Designing an antibody Fv against a PRC-barrel domain-containing protein

How can a binder cover a hydrophobic patch while also satisfying charges of both signs around it? That is the problem at this site on a PRC-barrel domain-containing protein from Pseudomonadota, where β-strands present valine, alanine, leucine and phenylalanine beside aspartate, arginine and lysine. All structures and binding outcomes here come from a computer model, and none was measured in an experiment.

Target sequence, possibly one domain of the protein: MAGNQDANPSTKALIKADAAKLVKREVPIVGDNGKPTGKMRKVEVGADEVLDFAVRDDGAVVVVTVDGKKLFGSVKA

Starting Fv: VH: EVQLQQSGAELVKPGASVKISCKASGYTFTDYFMNWVKQSRGKSLEWIGYIFPKYGVTNYNQRFKGKATLTVDKSSSTAYIQLNSLTSEDSAVYYCARESLYEPDGMDYWGQGTSVTVSS VL: DIVMTQTTSSLSASLGDRVTISCRASQDIYKFLNWYQQKPDGTVKLLLYYTDKLQSGVPSRFSGSGSGTDYSLTISNLEPEDIATYYCQQSWDTPATFGGGTKLEIK

The predicted pose of the binder on its target:
């Protein structure tokens, strides 16, 4: 697999679980009355929610979720 | 060269259904989202939804759930939109437009548009 | 839904002019803002994406700027082929949403 990349064995190809950690969903914060507060929170994405992903040369990450959403992140800290 | 060729204009009666095709060429069909966009006469563009052909996964604008169904035929590199229970409010030009999983963001190539006219 | 507003619905300018078209989002869209050109015959093409990145084949007299909720498209040195309607569109969240368009006429 990535081992055929003879330059640097420490550079591993990302898998879905890695990509999931690099993106977040935004979901509405719901108040005690069951209505949205107008504020959003960021929620972790599970590896099982990732259908596909792409990593750009600049380190940007795009994830396609099982529900058809695109989520954005980066491999950079 | 990337091309999106749409099927021809449709004149239909209220209550009918119509299916518009968008045949893609010049790129790997399964690597790109296919969007559908509606434009009523004299109005702005309205996103209907997209389909990712590799998996068949869709994402719809809530306003078009139940109205529109997006499908693909991977073997012919063709995307489809079916519009059901047509009314005069469905009269519009419908565009297909591809969108990269990578870059650029946005709909980088568009079909020529398909006019749908619903008249009694 | 994120509402995109282009307050100027039509604009008239002379050849060689510089014009700026504004677009406002109802919330932060984190620079995920695209610009499209629709010619009078209905042909649509992407001009700019991610606020200021120029699509391949688009002349450099098109440029973009903005952040947060406020964005703009600038067209320098207007040419006859720039007669079109210009739409902004956010790609941050679904549903994708477009501005109402700004029709550019050259007098």
């Amino acid at each position: 697999m990535a081992g055929n990349q003879d330059a640097n064995p420490s550079t591993k190809a990302l898998i879905k679980a890695d990509a999931a950690k690099l993106v977040k969903r935004e979901v509405p914060i719901v108040g005690d009355n069951g209505k949205p507060t107008g504020k959003m929170r960021k929620v972790e994405v599970g590896a099982d929610e990732v259908l596909d992903f792409a990593v750009r040369d600049d380190g940007a990450v795009v994830v396609v979720t099982v529900d058809g959403k695109k989520l954005f992140g980066s491999v950079k800290a | 060269e990337v091309q999106l060729q749409q099927s021809g204009a449709e004149l239909v009666k209220p209550g009918a259904s119509v299916k518009i095709s968008c045949k893609a060429s010049g790129y790997t069909f399964t690597d790109y989202f296919m969007n559908w966009v509606k434009q009523s006469r004299g109005k702005s563009l309205e996103w209907i939804g997209y389909i990712f052909p590799k998996y068949g996964v869709t994402n719809y604008n809530q306003r078009f759930k139940g109205k529109a169904t997006l499908t693909v035929d991977k073997s012919s590199s063709t995307a489809y939109i079916q519009l059901n229970s047509l009314t005069s409010e469905d009269s519009a030009v419908y565009y297909c437009a591809r969108e990269s999983l990578y870059e650029p963001d946005g709909m980088d190539y568009w079909g020529q548009g398909t006019s749908v006219t619903v008249s009694s | 839904d994120i509402v995109m507003t282009q307050t100027t619905s039509s604009l008239s300018a002379s050849l060689g002019d510089r014009v700026t078209i504004s677009c406002r989002a109802s919330q932060d869209i984190y620079k995920f803002l695209n610009w499209y050109q629709q010619k009078p015959d209905g042909t649509v093409k992407l001009l700019l994406y991610y606020t200021d990145k120029l699509q391949s084949g688009v002349p450099s007299r098109f440029s973009g700027s903005g952040s947060g909720t406020d964005y703009s498209l600038t067209i320098s040195n207007l040419e006859p082929e720039d007669i079109a309607t210009y739409y902004c569109q956010q790609s941050w969240d679904t549903p994708a949403t477009f501005g109402g368009g700004t029709k550019l006429e050259i007098k």

Binder residues carry H: for the heavy chain or L: for the light chain, and residues without a prefix belong to the target. Numbering is sequential along each chain.

At the start, CDR-H1 lies against Val64 and Lys70, while CDR-H2 meets Leu51, Asp52, Val64 and Gly68. CDR-H3 rests across the strands and forms salt bridges with Arg56 and Lys70. The light chain reaches Lys69 and Phe72. Each trial mutates the best design so far, called the parent, and is compared with it.

1. What does H:Phe52→Ile do in CDR-H2? The calculation strongly disfavors it. The parent's phenylalanine rests against Val64, whereas the isoleucine variant cannot be placed on the target with confidence. Both side chains are hydrophobic, so the reach or flat shape of the ring probably matters. The parent is kept.

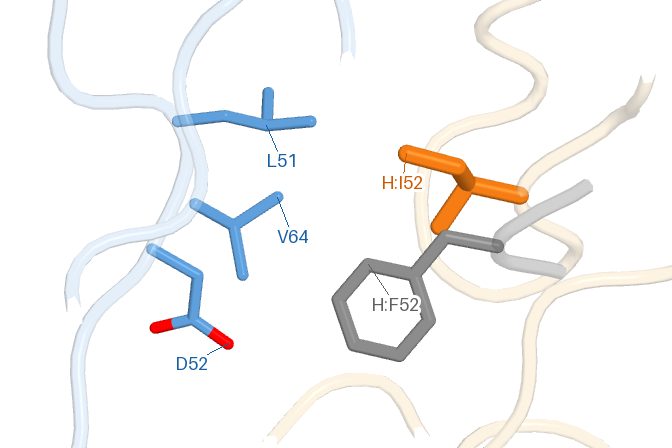
H:Phe52→Ile beside Leu51, Asp52 and Val64, with the old side chain gray, the new one orange and target residues blue. The close-ups each come from a single predicted structure, whose polar contacts are dashed; the text counts only contacts that most of the models share.

2. How does H:Tyr55→His, in the same loop, fare? It is predicted to be helpful, and the variant becomes the parent. Histidine keeps tyrosine's packing against Leu51 and Asp52 and its hydrogen bond to Asp52, but loses the bond to the Leu51 backbone. Elsewhere, H:Phe52 gains contact with Asp52 and H:Glu103 leaves Arg56. The smaller polar ring may let the loop settle better around the aspartate.

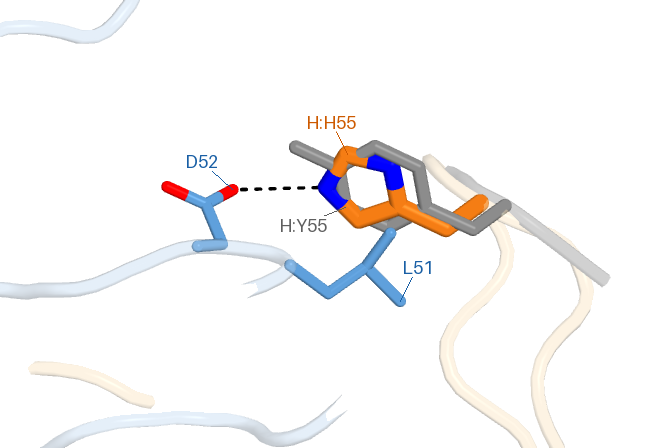
H:Tyr55→His with target residues Leu51 and Asp52.

3. What follows from H:Phe52→Leu in CDR-H2? The variant is much less likely to bind, by the model, and is set aside. The parent's ring now touches both Asp52 and Val64, and with leucine no reliable arrangement emerges. Taken with the isoleucine result, this suggests that an aliphatic side chain cannot stand in for the aromatic one.

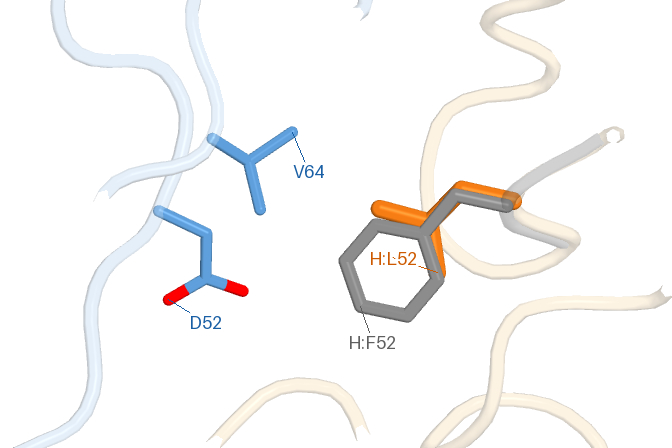
H:Phe52→Leu overlaid on the parent's pose, with Asp52 and Val64.

4. In CDR-H3, what is the effect of H:Pro104→Tyr? This design is expected to be a stronger binder and is carried forward. Proline has no steady target contact, and tyrosine only grazes Arg56. Nearby, H:Asp105 gains a salt bridge to Lys70 and packing against Phe72, and a backbone hydrogen bond with Arg56 passes from H:Tyr102 to H:Leu101. H:Phe52 loses touch with Val64. The benefit may be indirect, with the loop rearranging once proline no longer constrains it.

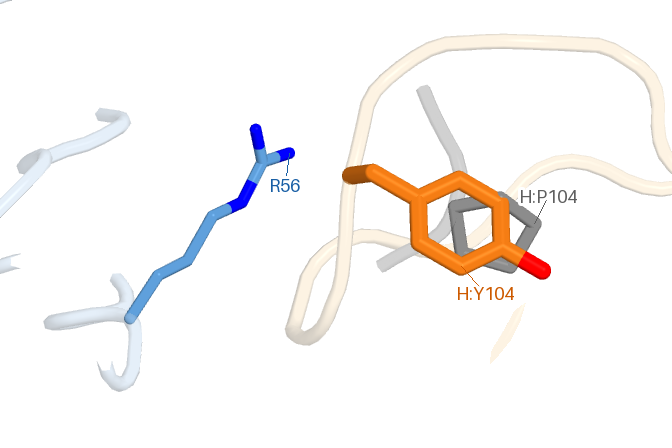
H:Pro104→Tyr with the target's Arg56.

5. What happens when H:Asn59→Asp puts a negative charge in CDR-H2? The mutation is predicted to be harmless but no improvement, so the parent stays. Asparagine lies against Gly68 and hydrogen-bonds to its backbone. Aspartate instead packs and pairs with Lys69, which loses its salt bridge to L:Asp93. The gains and losses appear to cancel.

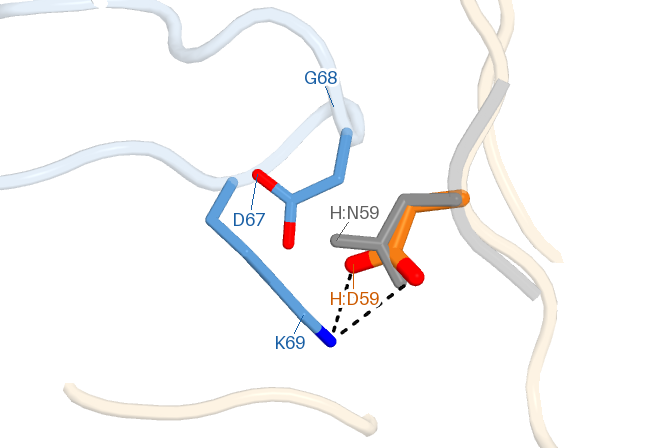
H:Asn59→Asp beside Asp67, Gly68 and Lys69.

6. How does CDR-H3 respond to H:Tyr102→Ser + H:Tyr104→Phe? The pair is far inferior by the score and is dropped. H:Tyr102 packs against Ala54, while serine only brushes Ala54 and Arg56. H:Phe104 makes fuller contact than tyrosine does, leaning on Arg56 and Ala60. However, Arg56 loses both its backbone hydrogen bond with H:Leu101 and its salt bridge with H:Asp105. Those polar losses may outweigh the new packing, though neither mutation can be blamed alone.

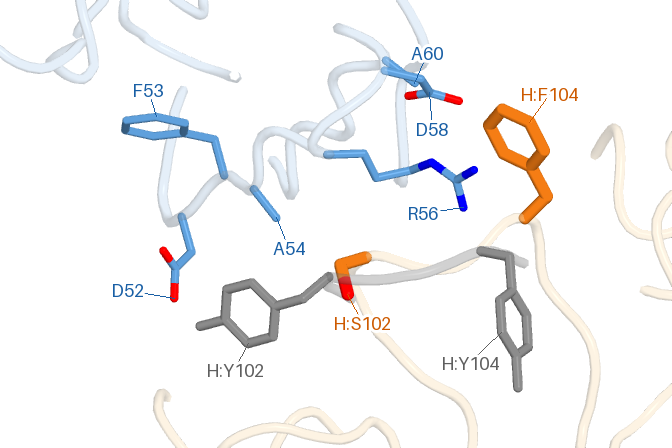
H:Tyr102→Ser + H:Tyr104→Phe, with target residues including Ala54, Arg56 and Ala60.

7. What comes of enlarging a CDR-H3 ring with H:Tyr104→Trp? A much weaker binder is expected, so tyrosine remains. The parent's side chain merely skims Arg56, yet the tryptophan variant yields no trustworthy complex. So light a contact does not explain the result, although the bulkier indole might disturb the loop's shape.

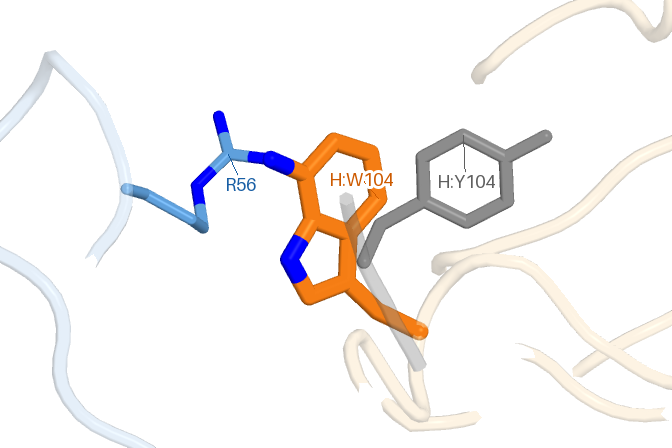
H:Tyr104→Trp shown with Arg56.

8. Does H:Ser100→Ile, earlier in CDR-H3, change the outlook? It is predicted to be very harmful and is not kept. Serine has only a glancing contact with Arg56, and the model cannot settle on a placement for the variant. Target contacts say little here. Perhaps a larger, β-branched side chain crowds the loop itself.

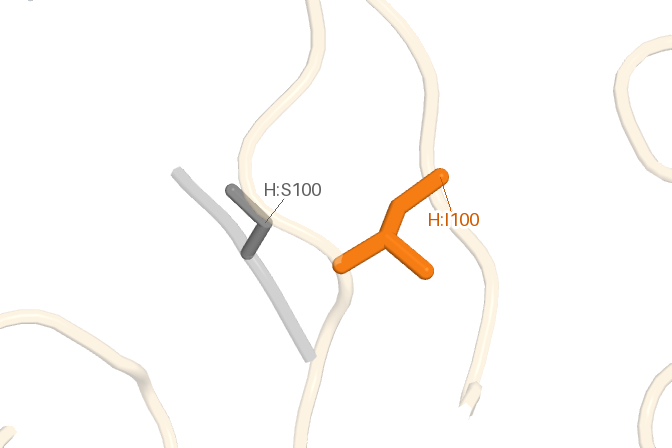
H:Ser100→Ile laid onto the parent's pose, with no target residue near enough to draw.

9. What about H:Tyr102→Asp in the same loop? By the model, binding becomes far less likely, and the parent stands. Tyrosine covers Ala54, while the aspartate variant has no dependable bound structure. A carboxylate is a poor partner for alanine's methyl group, and repulsion from the target's nearby Asp52 may add to the cost.

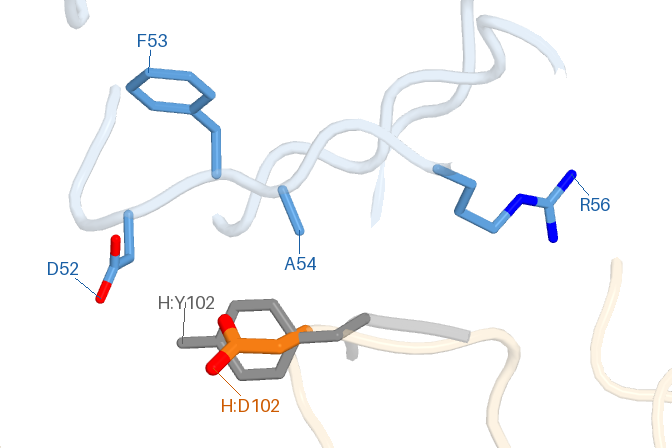
H:Tyr102→Asp near Asp52, Phe53, Ala54 and Arg56.

10. How does H:Tyr50→Arg + L:Tyr30→Phe, spanning CDR-H2 and CDR-L1, compare with the parent? It is heavily disfavored by the calculation and is discarded. H:Tyr50 hydrogen-bonds to the Gly68 backbone and lies along Lys70, whereas L:Tyr30 has no lasting target contact. The variant's position on the target is uncertain. An arginine beside the positive Lys70 is a plausible cause, but the trial does not separate the mutations.

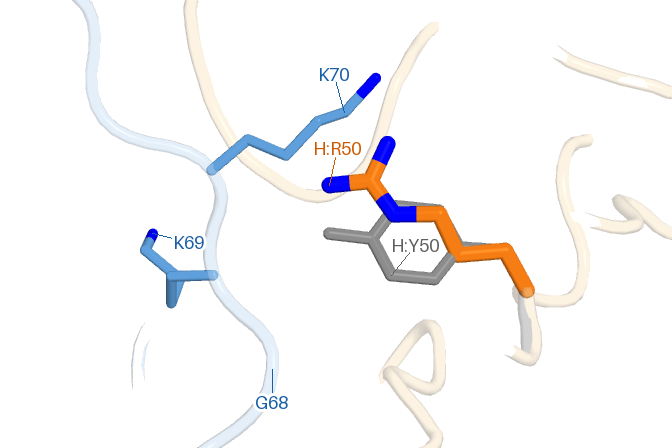
H:Tyr50→Arg superimposed on the parent's pose, with Gly68, Lys69 and Lys70.

11. What does the added hydroxyl of H:Phe33→Tyr do in CDR-H1? The design is expected to be a far weaker binder, so phenylalanine is retained. Its ring sits against Val64 and Lys70, and with tyrosine no convincing complex is found. The hydroxyl may lack room, or be buried without a hydrogen-bonding partner.

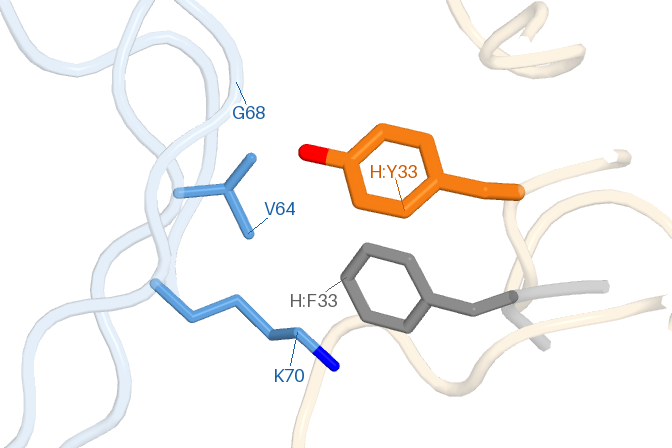
H:Phe33→Tyr among Val64, Gly68 and Lys70.

12. What if H:Asp105→Gln removes a charge from CDR-H3? By the score the variant is greatly inferior, and the parent is unchanged. Aspartate forms salt bridges with Arg56 and Lys70 and also touches Phe72. The glutamine variant cannot be positioned reliably. A longer, neutral amide can hydrogen-bond but cannot form ion pairs, which probably accounts for the loss.

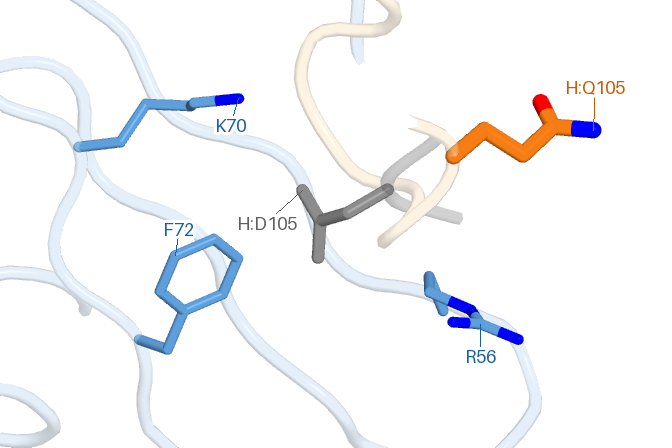
H:Asp105→Gln with Arg56, Lys70 and Phe72.

13. Where does H:Leu101→Phe + L:Tyr30→Ser, in CDR-H3 and CDR-L1, lead? The calculation favors it, and both mutations pass into the new parent. Phenylalanine keeps leucine's contacts with Ala54, Val62 and Val64, along with the backbone hydrogen bond to Arg56, and extends to Asp52 and Phe53. H:Phe52 also regains Val64. Neither L:Tyr30 nor L:Ser30 touches the target steadily. Broader coverage of the strands is a reasonable explanation, although a contribution from the light-chain mutation cannot be excluded.

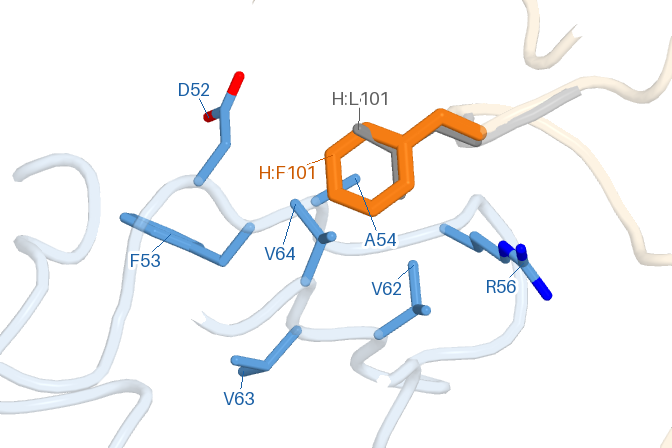
H:Leu101→Phe with Asp52, Phe53, Ala54, Arg56 and Val62 through Val64.

14. Back in CDR-H2, what is the result of H:Tyr50→Gln? It is predicted to be harmful, and tyrosine stays. In place of the hydrogen bond to the Gly68 backbone and the packing against Lys70, glutamine makes only faint contact with either residue. Tyrosine seems to suit this spot because its rigid ring supplies a packing surface while holding the hydroxyl in position.

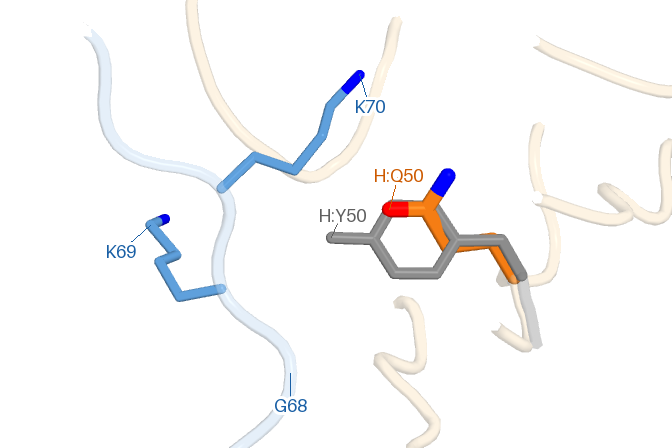
H:Tyr50→Gln beside Gly68, Lys69 and Lys70.

15. How does CDR-H3 take H:Tyr102→Lys? The variant is about as likely to bind as the parent, by the model, and does not replace it. Lysine rests on Ala54 as tyrosine does, presumably through its hydrocarbon stem. Together with the serine and aspartate variants, this suggests that the position needs enough nonpolar length to cover Ala54, with or without a ring.

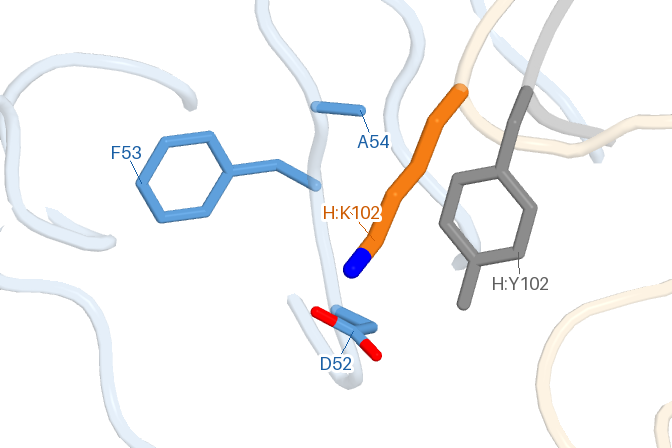
H:Tyr102→Lys near Asp52, Phe53 and Ala54.

16. What is the effect of H:Asn59→Asp + L:Thr94→Ser, in CDR-H2 and CDR-L3? The design is roughly level by the score, and neither mutation is adopted. Aspartate still touches Gly68 but trades the backbone hydrogen bond for packing and a salt bridge with Lys69. That lysine loses its hydrogen bond to L:Thr94, with serine scarcely reaching it, and its salt bridge to L:Asp93. Lys69 appears to change partners without net benefit.

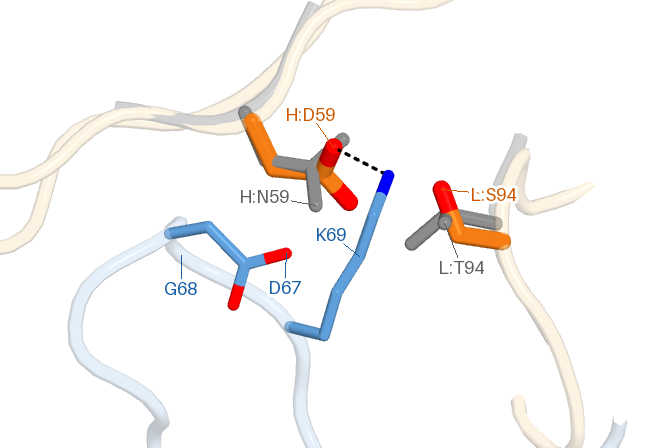
H:Asn59→Asp + L:Thr94→Ser with Asp67, Gly68 and Lys69.

17. How does H:Asn59→Asp behave alone in the present parent? The calculation has no clear preference, so asparagine remains. Aspartate gives up the Gly68 contacts for packing and a salt bridge with Lys69, and this time L:Asp93 keeps its own bridge. Even so, the added ion pair seems only to repay what is lost at Gly68.

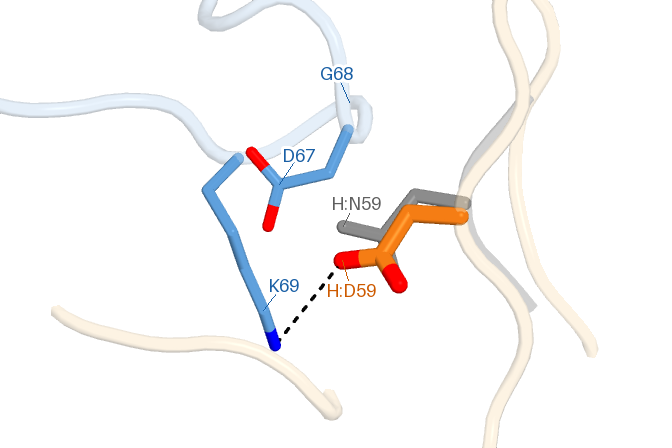
H:Asn59→Asp alongside the target's Asp67, Gly68 and Lys69.

18. What does H:His55→Tyr + H:Val57→Glu do to CDR-H2? The combination is predicted to be severely harmful and is rejected. In the parent, histidine packs against Leu51 and Asp52 and hydrogen-bonds to the latter, while valine touches Leu51 and Gly68. The variant has no well-defined binding mode. Since the starting design accommodates H:Tyr55, suspicion falls on glutamate, which brings charge to a nonpolar contact near Asp52 and Asp67, but it is not tested alone.

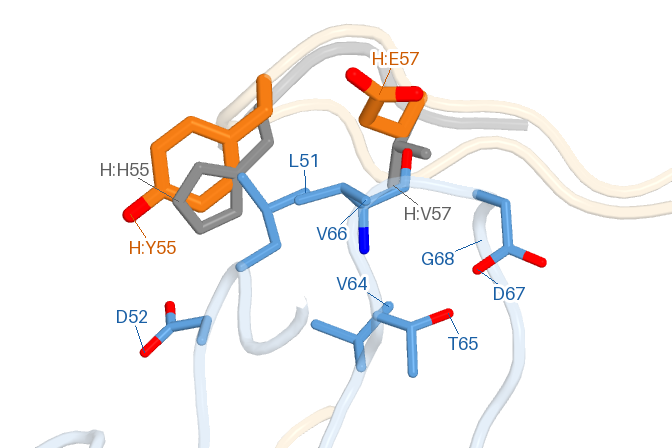
H:His55→Tyr + H:Val57→Glu overlaid on the parent's pose, with Leu51, Asp52 and Val64 through Gly68.

The best design overall comes from trial 13 and carries H:Tyr55→His + H:Leu101→Phe + H:Pro104→Tyr + L:Tyr30→Ser. It is far superior to the start by the score, and its interface is predicted with moderate confidence.

Final Fv: VH: EVQLQQSGAELVKPGASVKISCKASGYTFTDYFMNWVKQSRGKSLEWIGYIFPKHGVTNYNQRFKGKATLTVDKSSSTAYIQLNSLTSEDSAVYYCARESFYEYDGMDYWGQGTSVTVSS VL: DIVMTQTTSSLSASLGDRVTISCRASQDISKFLNWYQQKPDGTVKLLLYYTDKLQSGVPSRFSGSGSGTDYSLTISNLEPEDIATYYCQQSWDTPATFGGGTKLEIK

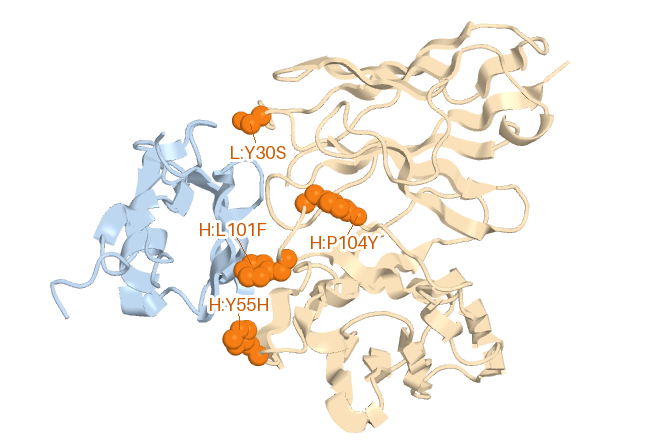
The whole final complex, with the target pale blue, the binder pale orange and side chains that differ from the start as orange spheres.

What does this target want from a binder? The predictions favor aromatic rings over its hydrophobic strands. H:Phe33, H:Phe52 and H:Phe101 gather around Val64, with H:Phe101 also covering Ala54 and Val62. L:Phe32 and L:Trp92, neither of them varied, lie against Phe72. Around this core, the favored design has H:Tyr50 bonded to the Gly68 backbone, a compact polar ring at H:His55 beside Asp52, and the carboxylate of H:Asp105 paired with Arg56 and Lys70. Untested salt bridges join H:Lys54 to Asp52, H:Glu99 to Lys70 and L:Asp93 to Lys69.

Within CDR-H3, the predictions prefer the small H:Ser100 to isoleucine, and H:Tyr104 to proline or tryptophan, possibly for the sake of loop shape. They tolerate lysine in place of H:Tyr102 and aspartate in place of H:Asn59, without rewarding either. They argue against making H:Phe52 aliphatic, adding a hydroxyl to H:Phe33, exchanging H:Tyr50 for a flexible polar chain, neutralizing H:Asp105, and putting an acid in place of H:Tyr102 or, less certainly, H:Val57.